# A nanobody against a bacterial zinc finger domain

How do you grip a surface that is both oily and charged? Our target, a bacterial CHC2-type zinc finger domain-containing protein, presents short strands with exposed hydrophobic side chains, bordered by polar loops and helices. A binder has to cover the nonpolar patch without stranding the polar groups around it.

Here is the target: MARIPEQEIERLKAEVSLQRLVEAKGVTLARQGKDWLGCCPFHADRTPSLVVSPGKNLWYCLGACATGGTVIDWVMKAERVSFRHAVELLRNDAPLTGPVVRQATVPKLAAPVGAGQSDHRRRGRR

And here is the starting nanobody: QVQLQESGGGLVQAGGSLRLSCATSTHISDDDLMAWFRQAPGKEREFVAVLLVSSDITDYANSVKNRFTISRDNAKNTVYLQMNSLKPEDTAVYYCAAEKMTDSSLNFDDAANWGQGTQVTVSS

Computed backbone of the complex, before any changes:
Amino acid sequence: MARIPEQEIERLKAEVSLQRLVEAKGVTLARQGKDWLGCCPFHADRTPSLVVSPGKNLWYCLGACATGGTVIDWVMKAERVSFRHAVELLRNDAPLTGPVVRQATVPKLAAPVGAGQSDHRRRGRR
Amino acid sequence: QVQLQESGGGLVQAGGSLRLSCATSTHISDDDLMAWFRQAPGKEREFVAVLLVSSDITDYANSVKNRFTISRDNAKNTVYLQMNSLKPEDTAVYYCAAEKMTDSSLNFDDAANWGQGTQVTVSS
């Protein structure tokens, strides 16, 4: 199988809760308006700089990382793995896709990658 | 695509203040990350400040912390950089940048999301 079906990528972005993944990494999140804020696990920071937007199912680390993305991008950075490997991890980790808080606004629009090579990114279809 | 125009640069003595403005061609929305970068002659462009519009969360480069403040006025479609206690090493062209918090790229390096720059010169 040379490539991952776009439909599967969109399914993972919509169905896997980013907030759960972030909390499973040990990040304590506090609500701030529509967003949640915590200390980024990828760099040392005295100021909370990791933003999780549950409505969009996206994350962004302000400051030192200056990167963000989808659940796939999170796994790539957290596990230091390729895009394909991250998709396989998410596909095989059914508990991460268990009883999900249904996001009323499914992000048919996706998020960029954060870790590794962010030189030029193929846009997601929306 | 957003178009960005910086203004407010100029010559100022060390210890002085300036406020830069960045006018945006579209309304500033909850999806926006707004940032300032600067580039001194012969140096790479460096991060200065960022604002997440949805929640007004900000962050700064260590070199400007407690001296610079990023803010916005949505009614005027404008982002500001208040620069206080200016030093000669703050001399640079300052650029405003915009990015959307989407599933695409969250990388400010794309020149399509940058303004033209405004020169700040701090004399001793």

Every structure and binding effect here is computed, so however plausible, none is a measurement. Numbering runs sequentially along each chain, not by an antibody scheme. A script makes each mutant from the current lead, the best design so far. Substitutions are always in the binder, and the partners they touch are always in the target.

## CDR3 and CDR2 along the target's strands

We begin with phenylalanine 108 to tryptophan, in CDR3, where the old ring grazes target Tyr60. If you make this substitution, predicted binding goes up sharply, and the mutant becomes the current lead. Tryptophan only brushes Ala66, but the pose shifts, and the backbone of binder Thr102 and Ser104 now hydrogen-bonds to Tyr60. The benefit may come from reseating the loop.

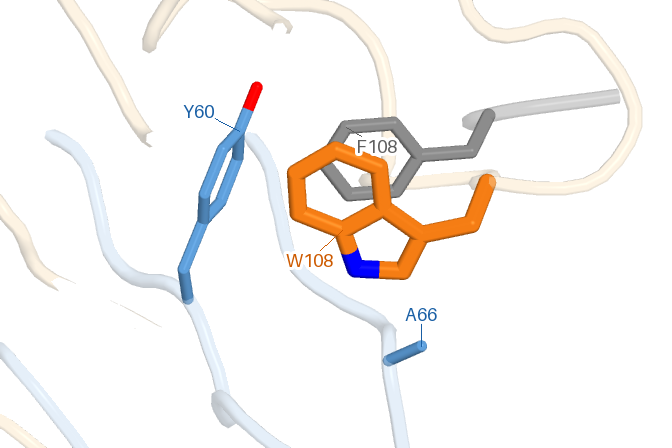
Phenylalanine 108 to tryptophan near Tyr60 and Ala66, with the old side chain gray, the new one orange and target residues blue. Only one of the repeated predictions is pictured each time, with dashes for its possible hydrogen bonds; the text goes by what most predictions agree on, which may be fewer bonds.

Next is isoleucine 57 to methionine, at a CDR2 residue resting against Gln32, Leu37 and Val51. Applied to the current lead, it is predicted to disfavor binding. Methionine reaches Ser49 and Leu62 but leaves Gln32. Perhaps a flexible chain fits less snugly than branched isoleucine.

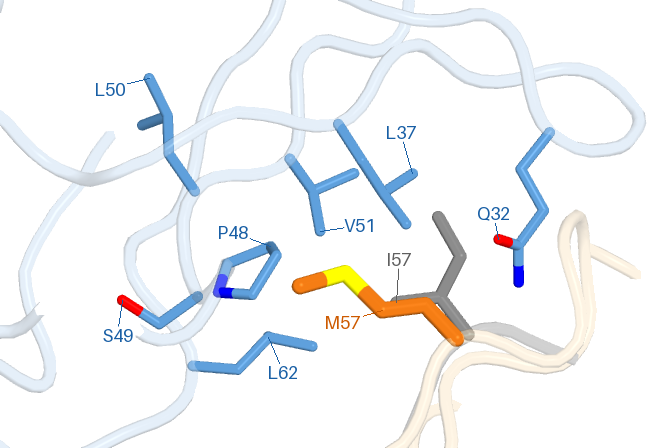
Isoleucine 57 to methionine, with target Gln32, Leu37, Ser49, Val51 and Leu62.

Now take aspartate 59 to tyrosine with serine 105 to glutamine. The aspartate skims Thr47, Ser49, Leu62 and Gly63, and the serine hydrogen-bonds to Gly68's backbone. This variant is predicted to bind more strongly than the current lead, and both substitutions stay. Tyrosine lies against those same residues and hydrogen-bonds to Asp45, while glutamine adds a bond to Thr67. Either could be responsible.

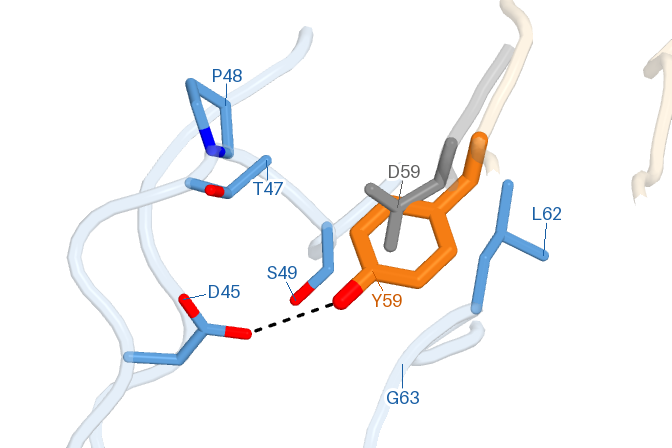
Aspartate 59 to tyrosine, with target Asp45, Thr47, Ser49, Leu62 and Gly63.

Consider isoleucine 57 to leucine, tyrosine 59 to arginine and lysine 100 to arginine. The first two hold the contacts just described, and the lysine grazes Tyr60. Make these together, and predicted binding falls steeply. Leucine loses Val51, Arg59 trades Asp45 for Pro48's backbone and covers less surface, and Arg100 finds no lasting partner. Poorer CDR2 packing is a likely contributor.

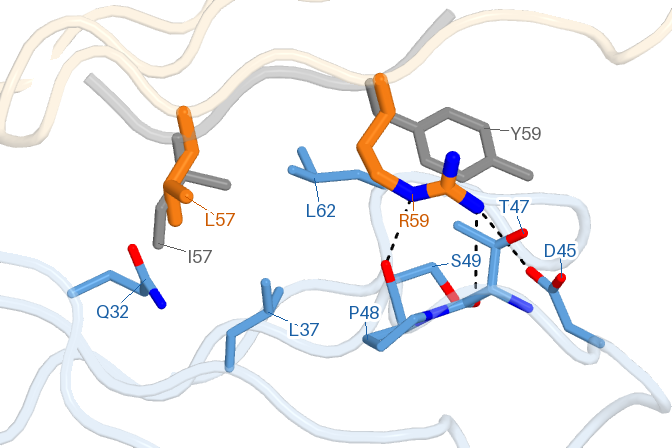
Tyrosine 59 to arginine and isoleucine 57 to leucine, with target Gln32, Leu37, Asp45, Pro48 and Leu62.

## The surface around target Tyr60

We pair methionine 101 to tryptophan with threonine 102 to serine. Methionine lies across Ser53, Lys56, Leu58, Trp59 and Tyr60, and threonine's backbone bonds to Tyr60. The pair is binding-neutral in the prediction, and is not kept. Tryptophan adds Val51, but binder positions 102 and 104 lose their backbone bonds to Tyr60, so gains and losses may cancel.

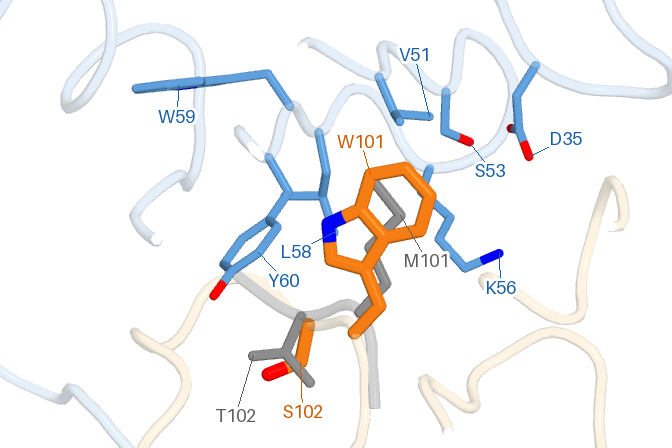
Methionine 101 to tryptophan and threonine 102 to serine, with target Val51, Lys56, Leu58, Trp59 and Tyr60.

Then comes isoleucine 57 to valine with aspartate 103 to histidine. Isoleucine touches Gln32, Leu37 and Val51, while aspartate forms a salt bridge with Lys13, close to Glu10. We expect this variant to bind less strongly than the current lead. Valine falls short of Val51, and histidine loses the bridge, though its backbone bonds to Tyr60. Either loss could matter.

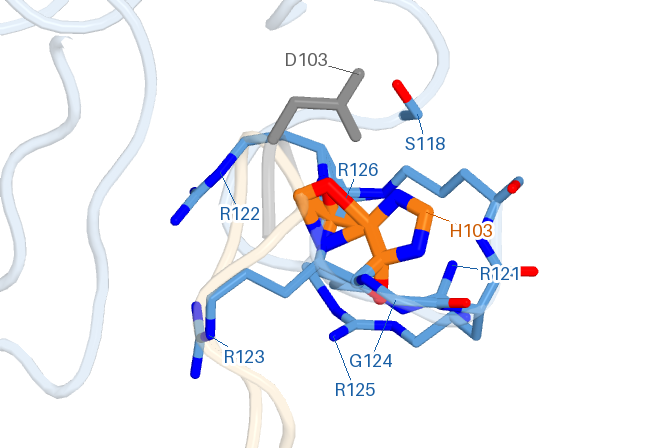
Aspartate 103 to histidine, with the old binder laid onto the new pose, near target Ser118 and Arg121 through Arg126.

Now combine leucine 33 to isoleucine, methionine 101 to tryptophan and leucine 106 to threonine, all at residues touching Tyr60. If you make these, predicted binding goes up, and all three enter the current lead. Ile33 keeps Tyr60, Trp101 adds Val51 and a bond to Trp59's backbone, and Thr106 merely brushes Thr67. The pose shifts, letting binder Ser55 bond to the backbone of Gln32 and Lys34. The improved fit may be a joint effect.

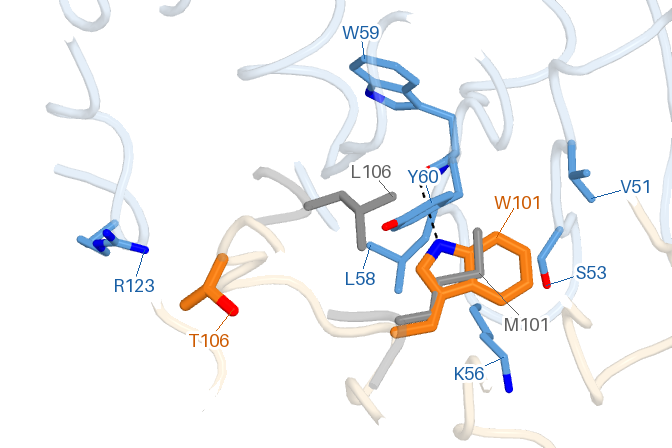
Methionine 101 to tryptophan and leucine 106 to threonine, with the old binder laid onto the new pose, near target Val51, Leu58, Trp59 and Tyr60.

## Target Lys34, Asp35 and Lys56

The next mutant carries serine 54 to glutamate, tyrosine 59 to phenylalanine and threonine 106 to leucine. Serine bonds to Asp35, tyrosine bonds to Asp45, and threonine brushes Thr67. Applied to the current lead, the set strongly disfavors predicted binding. Glutamate bridges to Lys34 and Lys56 but sits near Asp35, and binder Asp30 loses Lys34 in a shifted pose. Phenylalanine cannot bond to Asp45, while leucine regains Tyr60. The new bridges seem not to repay the disruption.

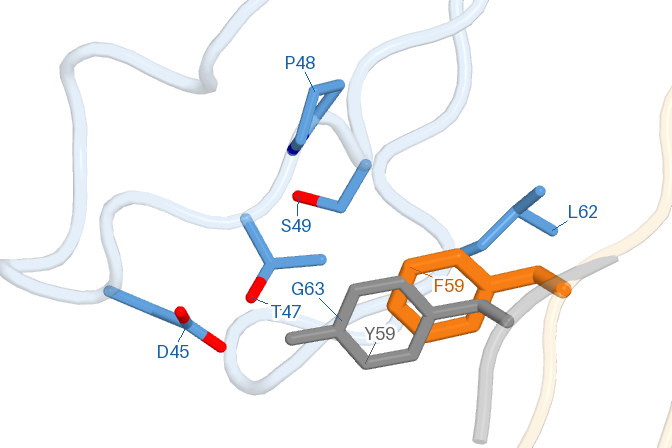
Tyrosine 59 to phenylalanine, with target Asp45, Thr47, Ser49, Leu62 and Gly63.

What about serine 55 to alanine? Serine bonds to Asp35 and to the backbone of Gln32, Lys34 and Asp35. The variant is modelled as binding about as strongly as the current lead, which stays. Alanine still nestles against Asp35 and bonds to it through the binder's backbone. The hydroxyl's bonds may be worth little more than bonds to water.

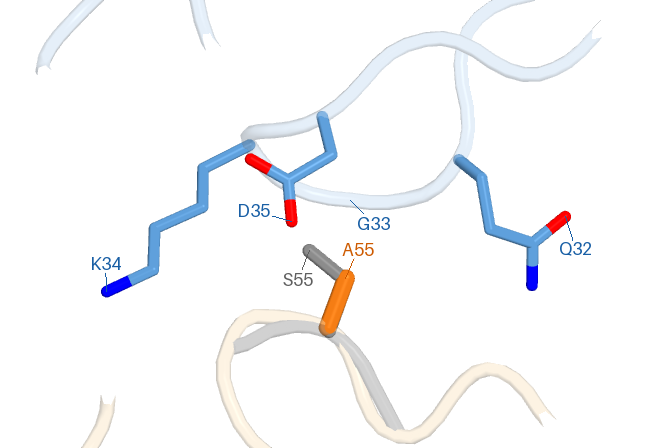
Serine 55 to alanine, with target Gln32, Gly33, Lys34 and Asp35.

Take aspartate 30 to serine with aspartate 109 to arginine. The first, in CDR1, bridges to Lys34, and the second has no steady partner. Make both, and predicted binding goes down. Serine only skims Lys34 and Lys56, and arginine skims Ala66. The missing salt bridge is a plausible cause, though it is not isolated.

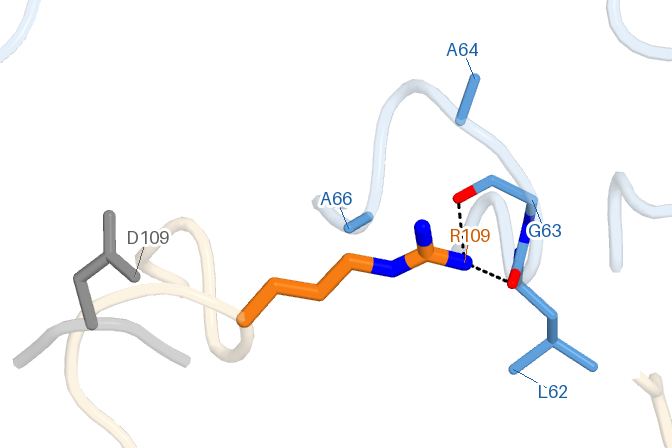
Aspartate 109 to arginine, with the old binder laid onto the new pose, near target Leu62, Gly63, Ala64 and Ala66.

Next door is aspartate 31 to tyrosine, at a residue that bridges to Lys56. This substitution heavily disfavors predicted binding. Tyrosine finds no stable contact, the pose shifts, and binder Asp30 loses Lys34, although binder Asp32 picks up Lys56. Asp31 probably helps hold the whole loop in position.

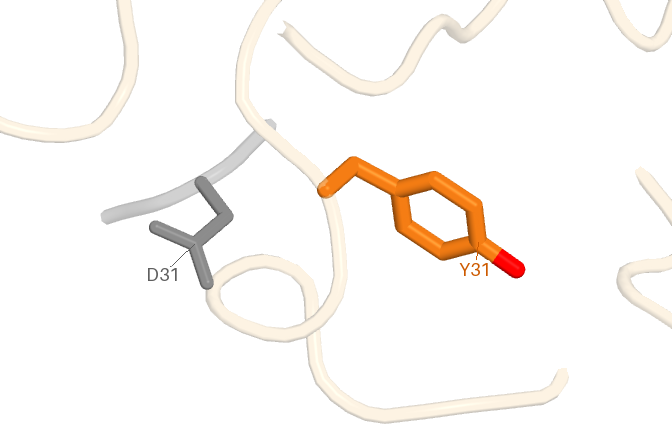
Aspartate 31 to tyrosine, with the old binder laid onto the new pose and no target residue near enough to draw.

## The central patch and its rim

Here we have tryptophan 101 to aspartate, aspartate 109 to glutamate and aspartate 110 to glutamate. Tryptophan spans the patch from Val51 to Tyr60, while neither aspartate has a lasting partner. The variant is predicted to bind far less strongly than the current lead. No reliable pose emerges, so we cannot read its contacts. Replacing a broad ring with a small charge is the likeliest explanation.

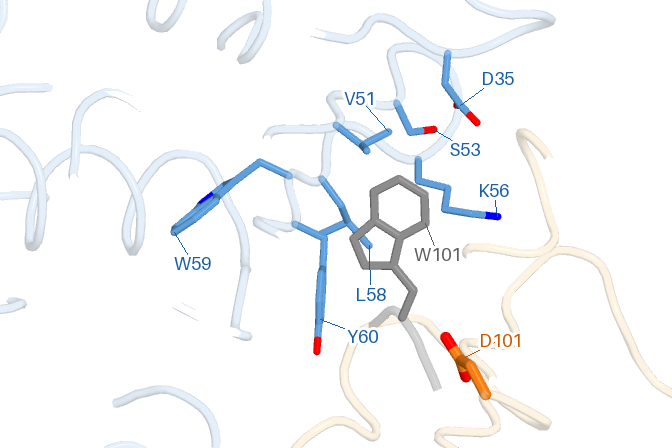
Tryptophan 101 to aspartate, with the variant laid onto the earlier pose, near target Val51, Lys56, Leu58, Trp59 and Tyr60.

We return to CDR2 for isoleucine 57 to glutamate, where isoleucine now touches Gln32, Val51 and Leu62. If you make it, predicted binding drops sharply. Glutamate lies against Gln32, Leu37 and Val51, and in the shifted pose binder Leu52 loses Leu62. Putting a carboxylate among nonpolar groups is presumably costly.

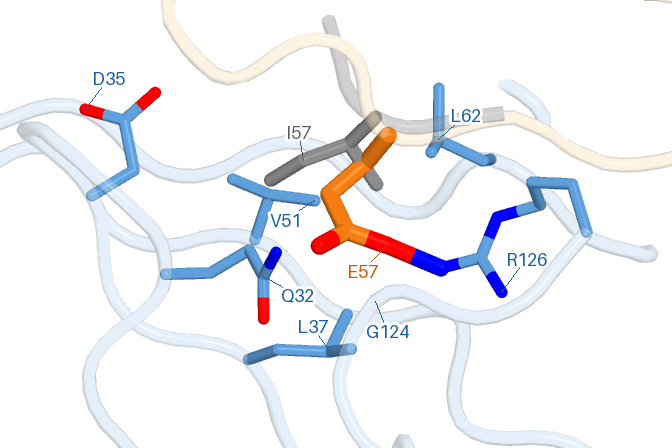
Isoleucine 57 to glutamate, with target Gln32, Leu37, Val51 and Leu62.

Now try tyrosine 59 to lysine with threonine 102 to lysine. Tyrosine bonds to Asp45 and covers Thr47, Ser49, Leu62 and Gly63, while threonine grazes Leu58 and Gly69. Together they are expected to disfavor binding. Lys59 gives up Asp45 and bonds to Thr47, which binder Lys65 loses as the pose shifts. Lys102 still only grazes its neighbors, so suspicion falls on losing the tyrosine.

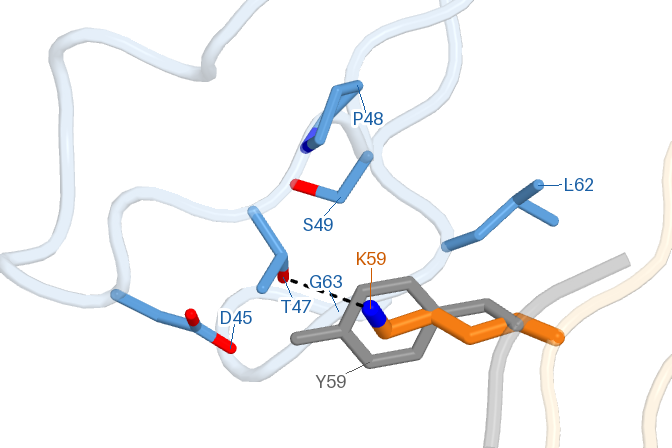
Tyrosine 59 to lysine, with target Asp45, Thr47, Ser49, Leu62 and Gly63.

Another mutant combines isoleucine 57 to leucine, glutamine 105 to valine and tryptophan 108 to phenylalanine. Isoleucine touches Gln32, Val51 and Leu62, glutamine rests on Tyr60 and Gly68, and tryptophan now hydrogen-bonds to Tyr60. Its computed binding is weaker than the current lead's. The pose shifts, leucine swaps Leu62 for Leu37, valine swaps Tyr60 for Asp73, and phenylalanine cannot supply the hydrogen bond. A looser hold on Tyr60 may contribute.

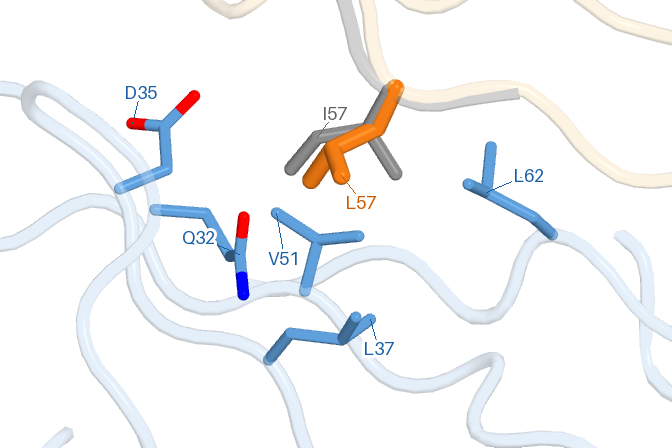
Isoleucine 57 to leucine, with target Gln32, Leu37, Val51 and Leu62.

## Target Lys13, Leu62 and Leu58

Consider aspartate 103 to leucine, at the residue bridging to Lys13 beside Glu10. Make it, and predicted binding goes down. Leucine settles against Thr70 and the bridge disappears. As with histidine earlier, this suggests that attraction to Lys13 outweighs repulsion from Glu10.

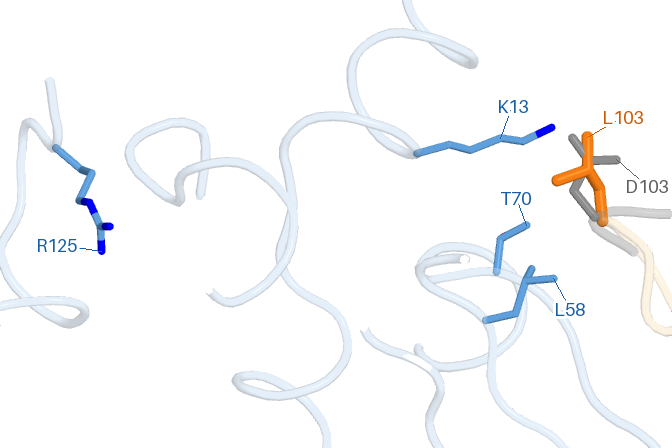
Aspartate 103 to leucine, with target Lys13, Leu58 and Thr70.

Then we have valine 50 to proline with threonine 106 to leucine. Valine touches Leu62, and threonine brushes Thr67. Applied to the current lead, they greatly disfavor predicted binding. Proline keeps Leu62 and leucine reaches Tyr60, but the pose shifts and binder Ile33 loses Tyr60. Proline may distort its strand, although the other mutant restoring Leu106 also loses that contact.

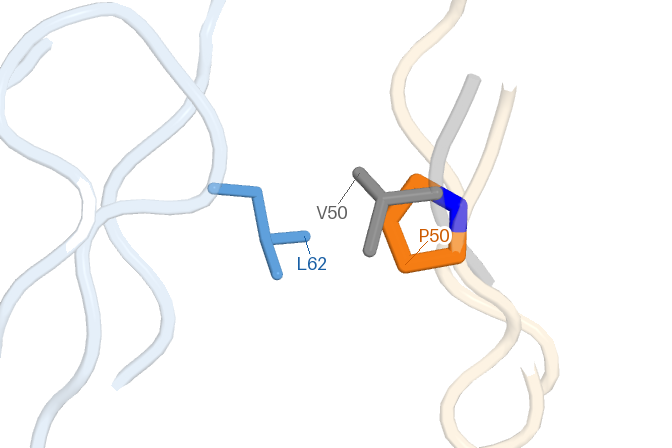
Valine 50 to proline, with target Leu62.

Now take threonine 102 to serine alone, where threonine grazes Leu58 and Gly69. The variant is predicted to bind about as strongly as the current lead, and is not kept. Serine makes the same light contacts despite a shifted pose, so the methyl group seems dispensable.

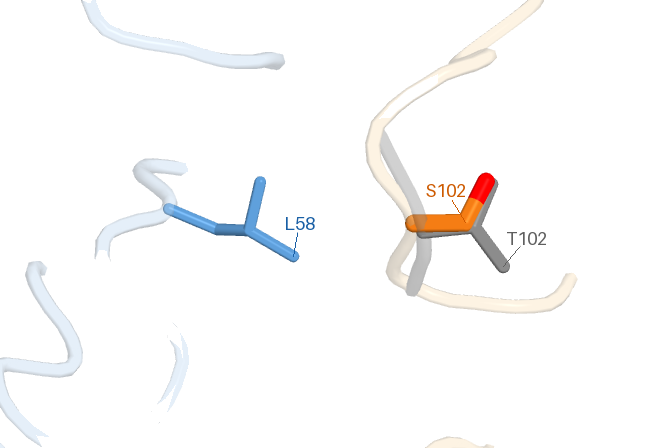
Threonine 102 to serine, with target Leu58.

## What this surface asks of a binder

The best design overall carries Ile33, Tyr59, Trp101, Gln105, Thr106 and Trp108. Its modelled interface is confident, and it is predicted to bind far better than the start.

Its sequence is: QVQLQESGGGLVQAGGSLRLSCATSTHISDDDIMAWFRQAPGKEREFVAVLLVSSDITYYANSVKNRFTISRDNAKNTVYLQMNSLKPEDTAVYYCAAEKWTDSQTNWDDAANWGQGTQVTVSS

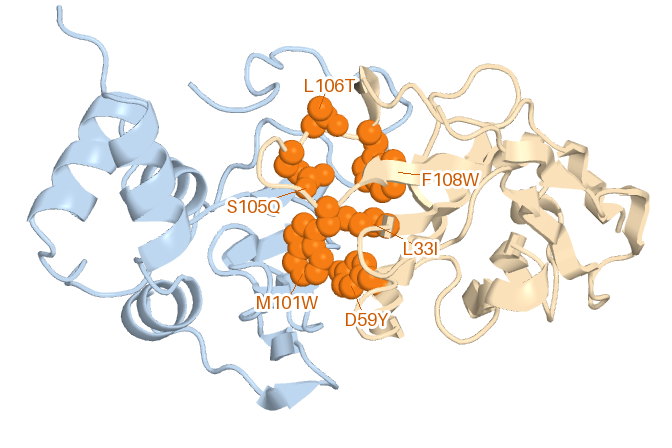
The final complex, with the target pale blue, the binder pale orange and the side chains that differ from the start as orange spheres.

The predictions favor a nonpolar center built on binder Val50, Leu52 and Ile57 against target Val51 and Leu62, with a large side chain at 101 over Leu58, Trp59 and Tyr60. They favor tryptophan at 108 beside Tyr60, and tyrosine at 59, offering both a ring and a hydroxyl for Asp45. Around the rim, they favor binder aspartates at 30, 31 and 103, facing target Lys34, Lys56 and Lys13.

Binder position 55 tolerates alanine, and 102 tolerates serine. The predictions argue against acids at 57 or 101 and against giving up the rim's salt bridges. With less certainty, since these appear only in combinations, they also discourage positive charges at 59, glutamate at 54, proline at 50 and a return to leucine at 106.